Q: The target is a bacterial ribonuclease P protein component, with this sequence: MKTIQSLKGRNLFKEVYQRGRKIEDTGIRVFILKSSRSKYVKPDNSPDTSNRSKNIRIGIALTKSFGKAYIRNKAKRRIRAIYSELSNELREGFCIIIRIDSDFKNLMHQEEKRIIRSLFERAGLLNGDAHTSIQ

The starting binder is: DDFPYFEPFLAGLSKAQRKEFISLLDEVVADKKRRREIVKNSGLTPAGLAEIDYLEDEINENEMLIFGIKRDSLAAQ

All structures and binding effects here come from computation, not measurement.

Binder F67 rests against target R10 and Y17. Is F67L predicted to make the binder less effective?

A: Yes, far less effective, and no reliable pose emerges. In this design, leucine may be too small to replace the ring's contacts.

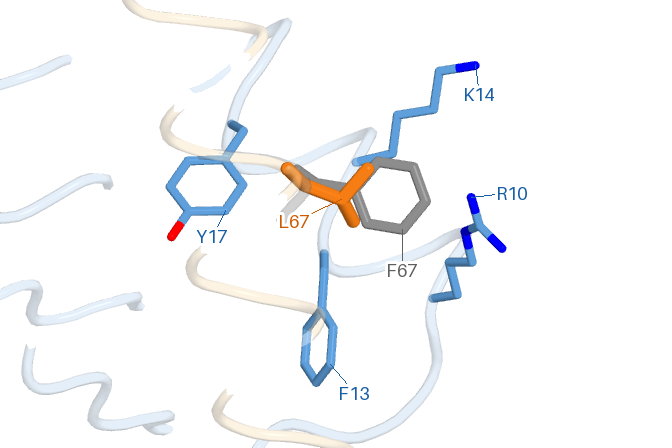
F67L near target R10, F13, K14 and Y17, with the old side chain gray, the new one orange and target residues blue. Only one of the repeated predictions is pictured each time, with dashes for its possible hydrogen bonds; some don't hold up in repeat predictions, and the text doesn't count them.

Q: Binder R71 touches target Y17 and F31, hydrogen-bonds to Y17's backbone and sits near positive K22. Is R71L predicted to be affinity-enhancing, affinity-reducing or affinity-neutral?

A: Strongly affinity-reducing, with no dependable pose. Leucine removes a like charge, but probably offers the two rings less than arginine's flat, hydrogen-bonding tip.

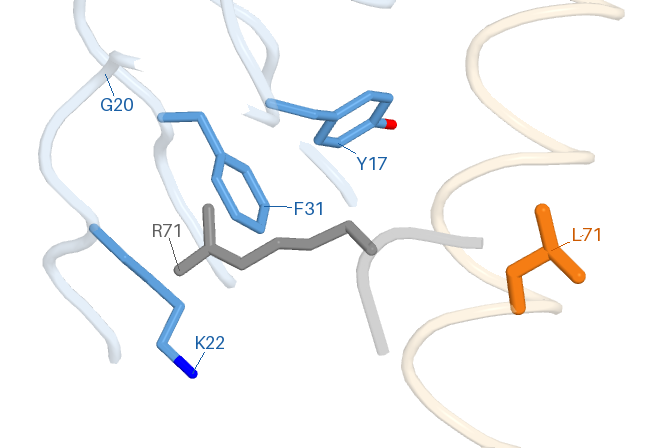
R71L overlaid on the earlier pose, with target Y17, K22 and F31.

Q: Binder E61 touches target A61, hydrogen-bonds to L62's backbone and forms a salt bridge with K76. In which direction does E61F push predicted binding?

A: Sharply downward, leaving the pose uncertain. Phenylalanine can make neither polar bond, which likely explains the loss.

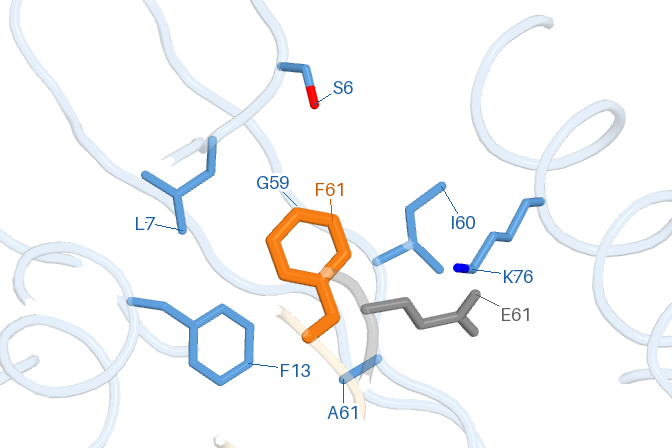
E61F near target I60, A61 and K76.

Q: Binder D72 forms salt bridges with target R29 and R99. Does D72L leave predicted binding intact?

A: No, it badly impairs it, and no trustworthy pose remains. The arginines presumably favor a negative partner over a hydrocarbon.

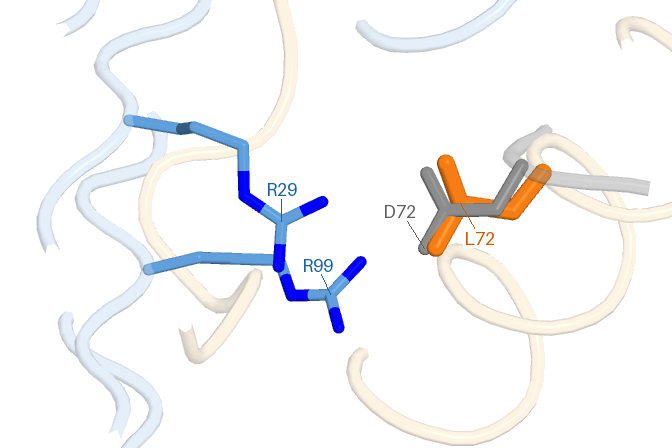
D72L overlaid on the earlier pose, with target R29 and R99.

Q: Binder N60 hydrogen-bonds to the backbone of target L7 and touches K8 and F13. Is the N60Y variant a stronger binder in the model?

A: No, it is much weaker, with no clear placement. Tyrosine may be too bulky beside this target loop.

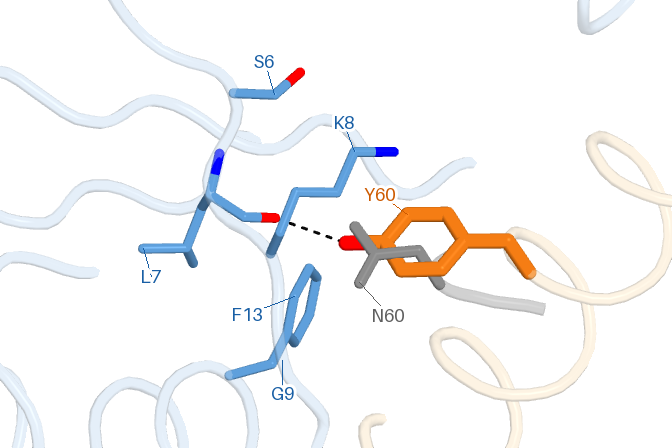
N60Y near target L7, K8 and F13.

Q: Binder M64 nestles among target F13, G59, A61 and I97, and its backbone hydrogen-bonds to Y17. Is M64F predicted to outperform the running best at binding?

A: No, it underperforms badly. The ring reaches target Y17, F31 and R99, but the binder shifts. Despite new contacts from its second helix, its N60 and E61 lose their hydrogen bonds to the target backbone. Flexible methionine seems to fit where a rigid ring displaces its neighbors.

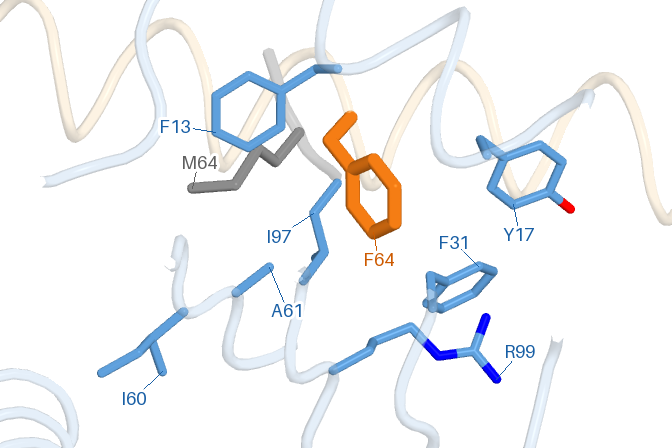
M64F among target F13, Y17, F31, A61, I97 and R99.

Q: Binder E61 bonds with target L62 and K76, and binder N62 hydrogen-bonds to target K64. Is E61W+N62Y expected to make binding less effective?

A: Yes, far less, and the pose is unresolved. Losing the glutamate could be enough, as E61F suggests, so N62Y's share is unknown.

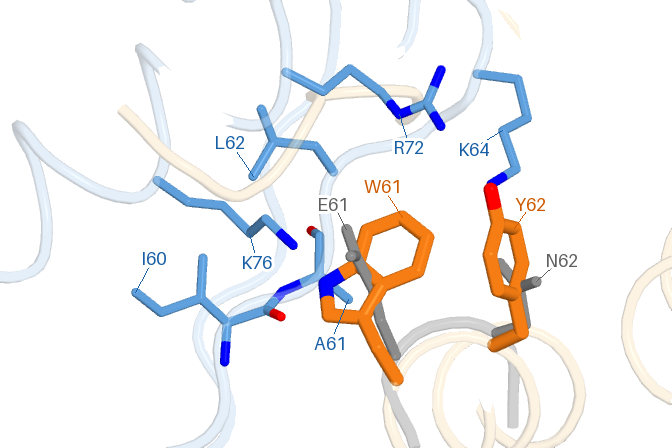
E61W+N62Y overlaid on the earlier pose, with target L62, K64 and K76.

Q: Returning to binder F67, against target R10 and Y17, how would you categorise F67H's predicted effect on affinity?

A: Strongly affinity-reducing, without a reliable pose. Histidine keeps a ring, but perhaps one too small and polar for this patch.

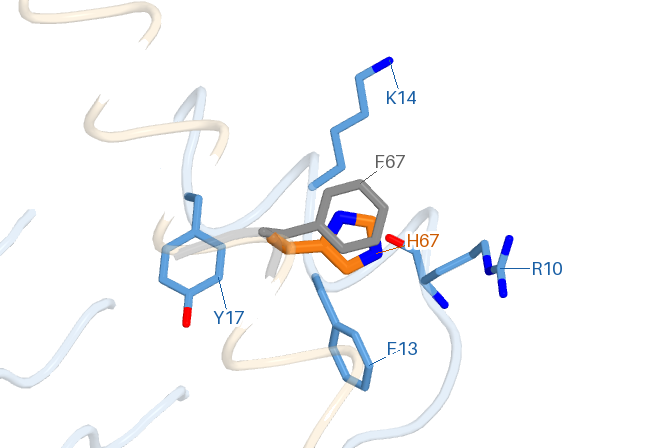
F67H overlaid on the earlier pose, with target R10, F13, K14 and Y17.

Q: Binder N60 contacts target L7, K8 and F13, while binder R71 contacts target Y17 and F31 near K22. Which way does N60D+R71F push predicted binding?

A: Upward, and this variant becomes the running best. Binder D60 forms a salt bridge with target K8 and still touches F13. Binder F71 keeps both aromatic partners without a positive charge near target K22. Either edit, or both, could account for the gain.

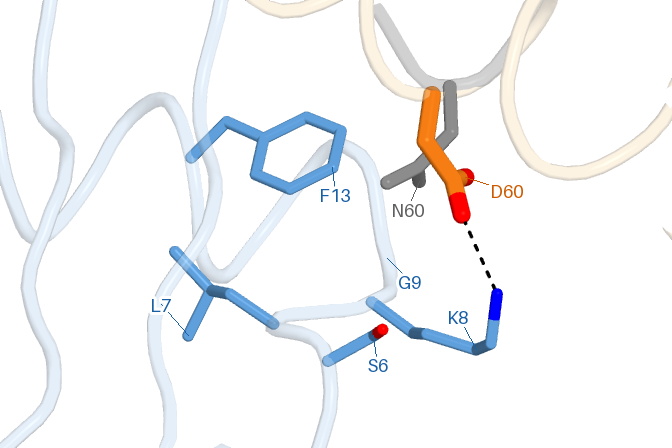
N60D near target L7, K8 and F13.

Q: Binder D57 forms salt bridges with target K76 and R80, and binder F71 lies against target Y17 and F31. Does D57G+F71H leave modelled binding intact?

A: Yes, essentially untouched, so the running best stays. Histidine keeps both ring contacts. Glycine makes no lasting contact, but binder E58 now pairs with target K76, which may compensate.

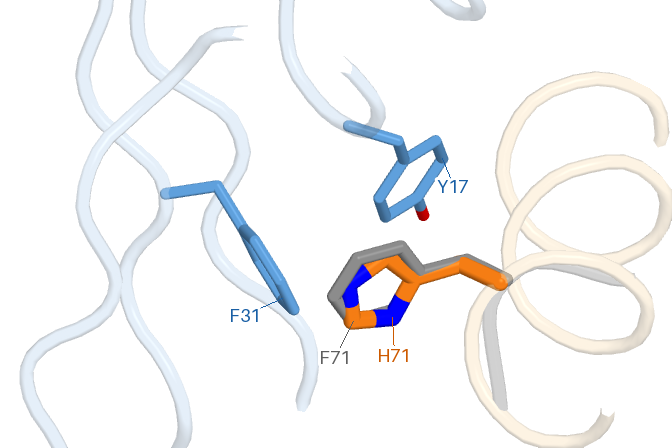
F71H beside target Y17 and F31.

Q: Binder L24 leans on target K64, and binder D57 pairs with target K76 and R80. Is L24K+D57E predicted to bind more strongly?

A: No, much more weakly. Glutamate keeps both salt bridges, but the pose shifts, and target K64 loses binder residues 24, E27 and N62. Binder F71 also leaves target F31. Repulsion between the lysines is plausible, though neither edit is isolated.

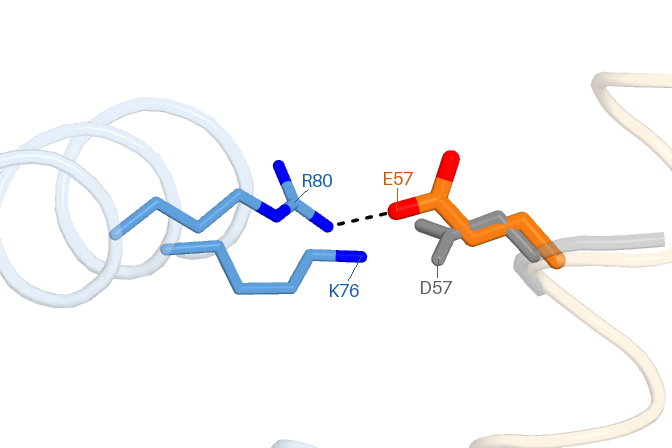
D57E beside target K76 and R80.

Q: Does D57L alone, replacing that same partner of target K76 and R80, outperform the running best in predicted binding?

A: No, it underperforms. Leucine only grazes target S6, and binder L24 loses target K64. Unlike in the glycine variant, no substitute salt bridge appears, which may explain the difference.

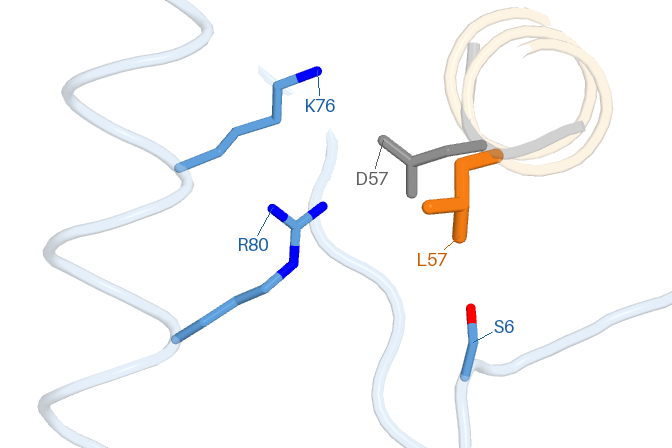
D57L near target S6, K76 and R80.

Q: Binder E61 still contacts target A61, L62 and K76. Does E61K make the binder less effective in the model?

A: Yes, far less effective, with no dependable pose. Reversing the charge probably turns attraction to target K76 into repulsion.

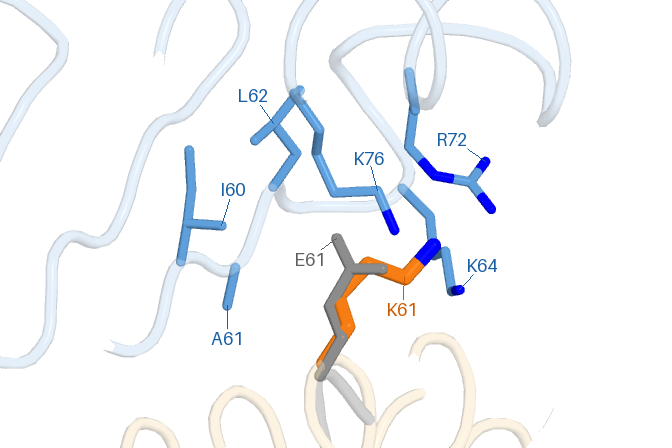
E61K overlaid on the earlier pose, with target A61, L62 and K76.

Q: Binder F67 now touches target R10, K14 and Y17, while binder E61 holds target L62 and K76. Categorise the predicted effect of E61G+F67R on affinity.

A: Strongly affinity-reducing, and the placement is uncertain. Glycine gives up the acid, while arginine brings positive charge to a positive patch. Either could be responsible.

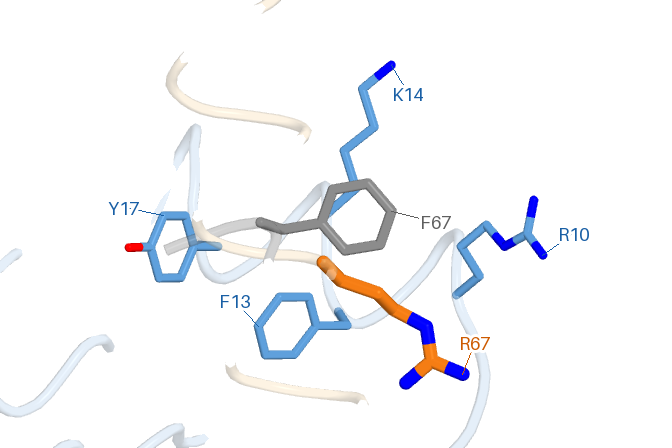
F67R near target R10, F13, K14 and Y17.

Q: Binder F67 covers that same patch, and binder D72 pairs with target R29 and R99. In which direction does F67D+D72Q push computed binding?

A: Steeply downward, with no clear pose. Aspartate sacrifices hydrophobic surface and glutamine cannot form salt bridges, but their effects cannot be separated.

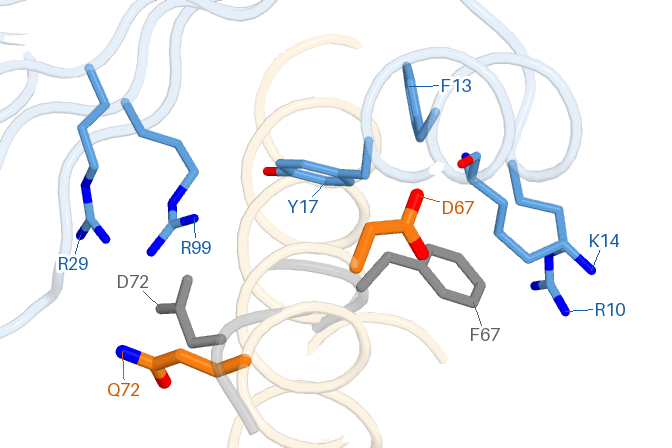
F67D+D72Q overlaid on the earlier pose, with target R10, Y17, R29 and R99.

Q: Binder E63 touches target F13 and forms a salt bridge with R10. Binder G68 just brushes target Y17 and R99. Does E63Y+G68M leave predicted binding intact?

A: No, it severely impairs it. Tyrosine touches target R10, and methionine reaches F13, Y17, A61 and R99. The pose shifts, however, breaking the salt bridges of binder D57 and D60. A long side chain replacing glycine may wedge the helix out of place.

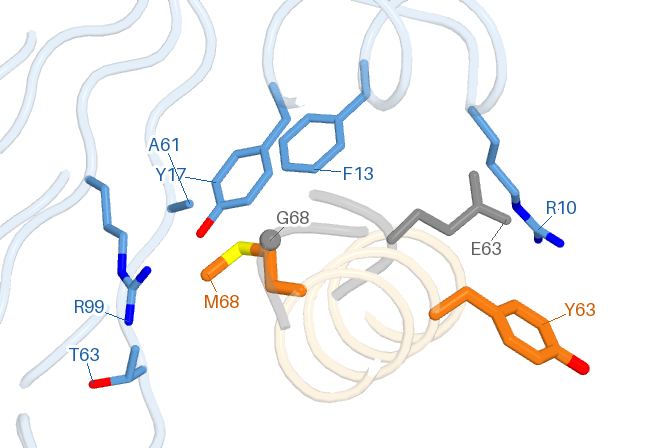
E63Y+G68M near target R10, F13, Y17, A61 and R99.

Q: With binder E63 contacting target R10 and F13 as before, is the E63Y variant on its own a stronger binder in the model?

A: Yes, stronger, and it becomes the running best. Tyrosine loses the salt bridge but lies against both residues. Binder Y5 and F6 now meet target R10 too, and binder F67 reaches target F13. Aromatic rings around the arginine seem to outweigh the lost charge pair. This also points to G68M as the problem in the paired variant.

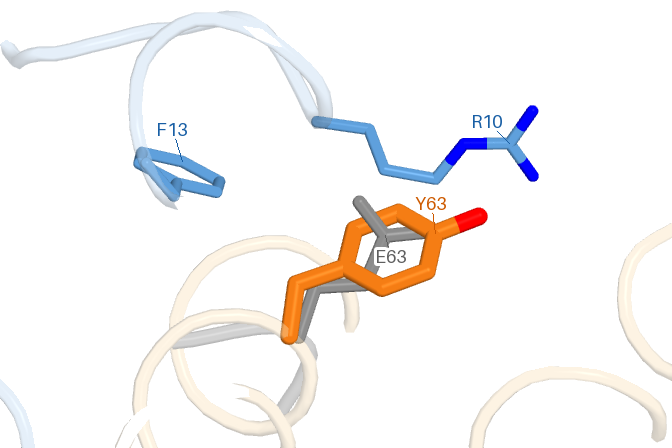
E63Y beside target R10 and F13.

Q: Binder Q17 has no lasting target contact, and binder F67 touches target R10, F13, K14 and Y17. Is Q17E+F67L predicted to outperform the running best at binding?

A: No, they perform alike, so neither edit is kept. Binder E17 also makes no stable contact, and leucine retains all but target R10. Binder F71 trades target F31 for K14 and Q18. F67L is far costlier in the starting design; here the added rings around target R10 may cover for it, though Q17E and the other retained edits could contribute.

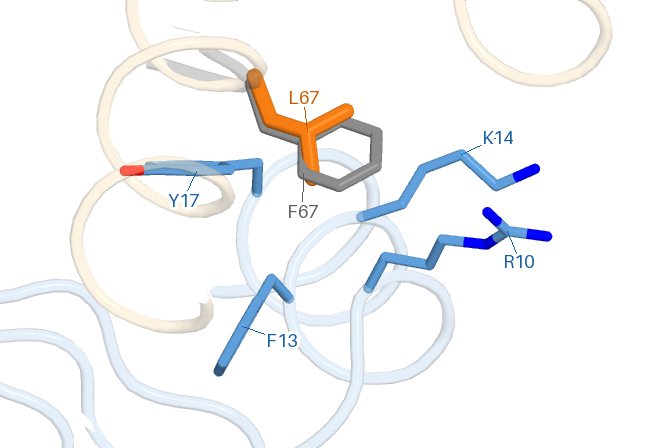
F67L near target R10, F13, K14 and Y17.

Q: Which design is best overall?

A: The one carrying N60D+E63Y+R71F, predicted to bind far better than the start, with a confidently modelled interface: DDFPYFEPFLAGLSKAQRKEFISLLDEVVADKKRRREIVKNSGLTPAGLAEIDYLEDEIDENYMLIFGIKFDSLAAQ

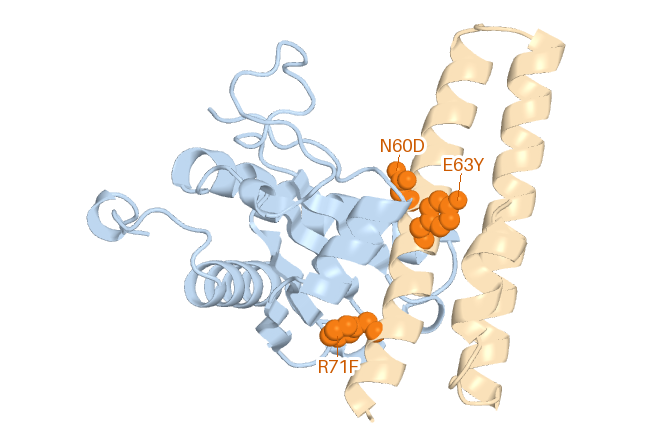
The whole final complex, with the target pale blue, the binder pale orange and side chains that differ from the start as orange spheres.

Q: What does this target want from a binder?

A: The predictions favor a helix with a hydrophobic center flanked by acids, carried mainly by binder positions 57 to 72. Binder E61 pairs with target K76, D72 with R99, and D60 with K8. Every variant replacing E61 or D72 fares much worse. Binder D57 serves target K76 and R80, although a neighboring acid may stand in.

In the center, they favor flexible methionine at binder 64 and glycine at 68. Tyrosine at 63 and phenylalanine at 67 cover target R10 and F13, with leucine at 67 tolerated only in the later variant. At binder 71, a ring suits target Y17 and F31. Binder L24, E27 and N62 together hold target K64.

The predictions argue against bulk at binder 60, 64 and 68, polar residues at 67, leucine at 57 or 71, and new positive charges facing the target's lysines and arginines. Extra contacts appear to be a poor trade when they pull the helix away from its existing polar bonds.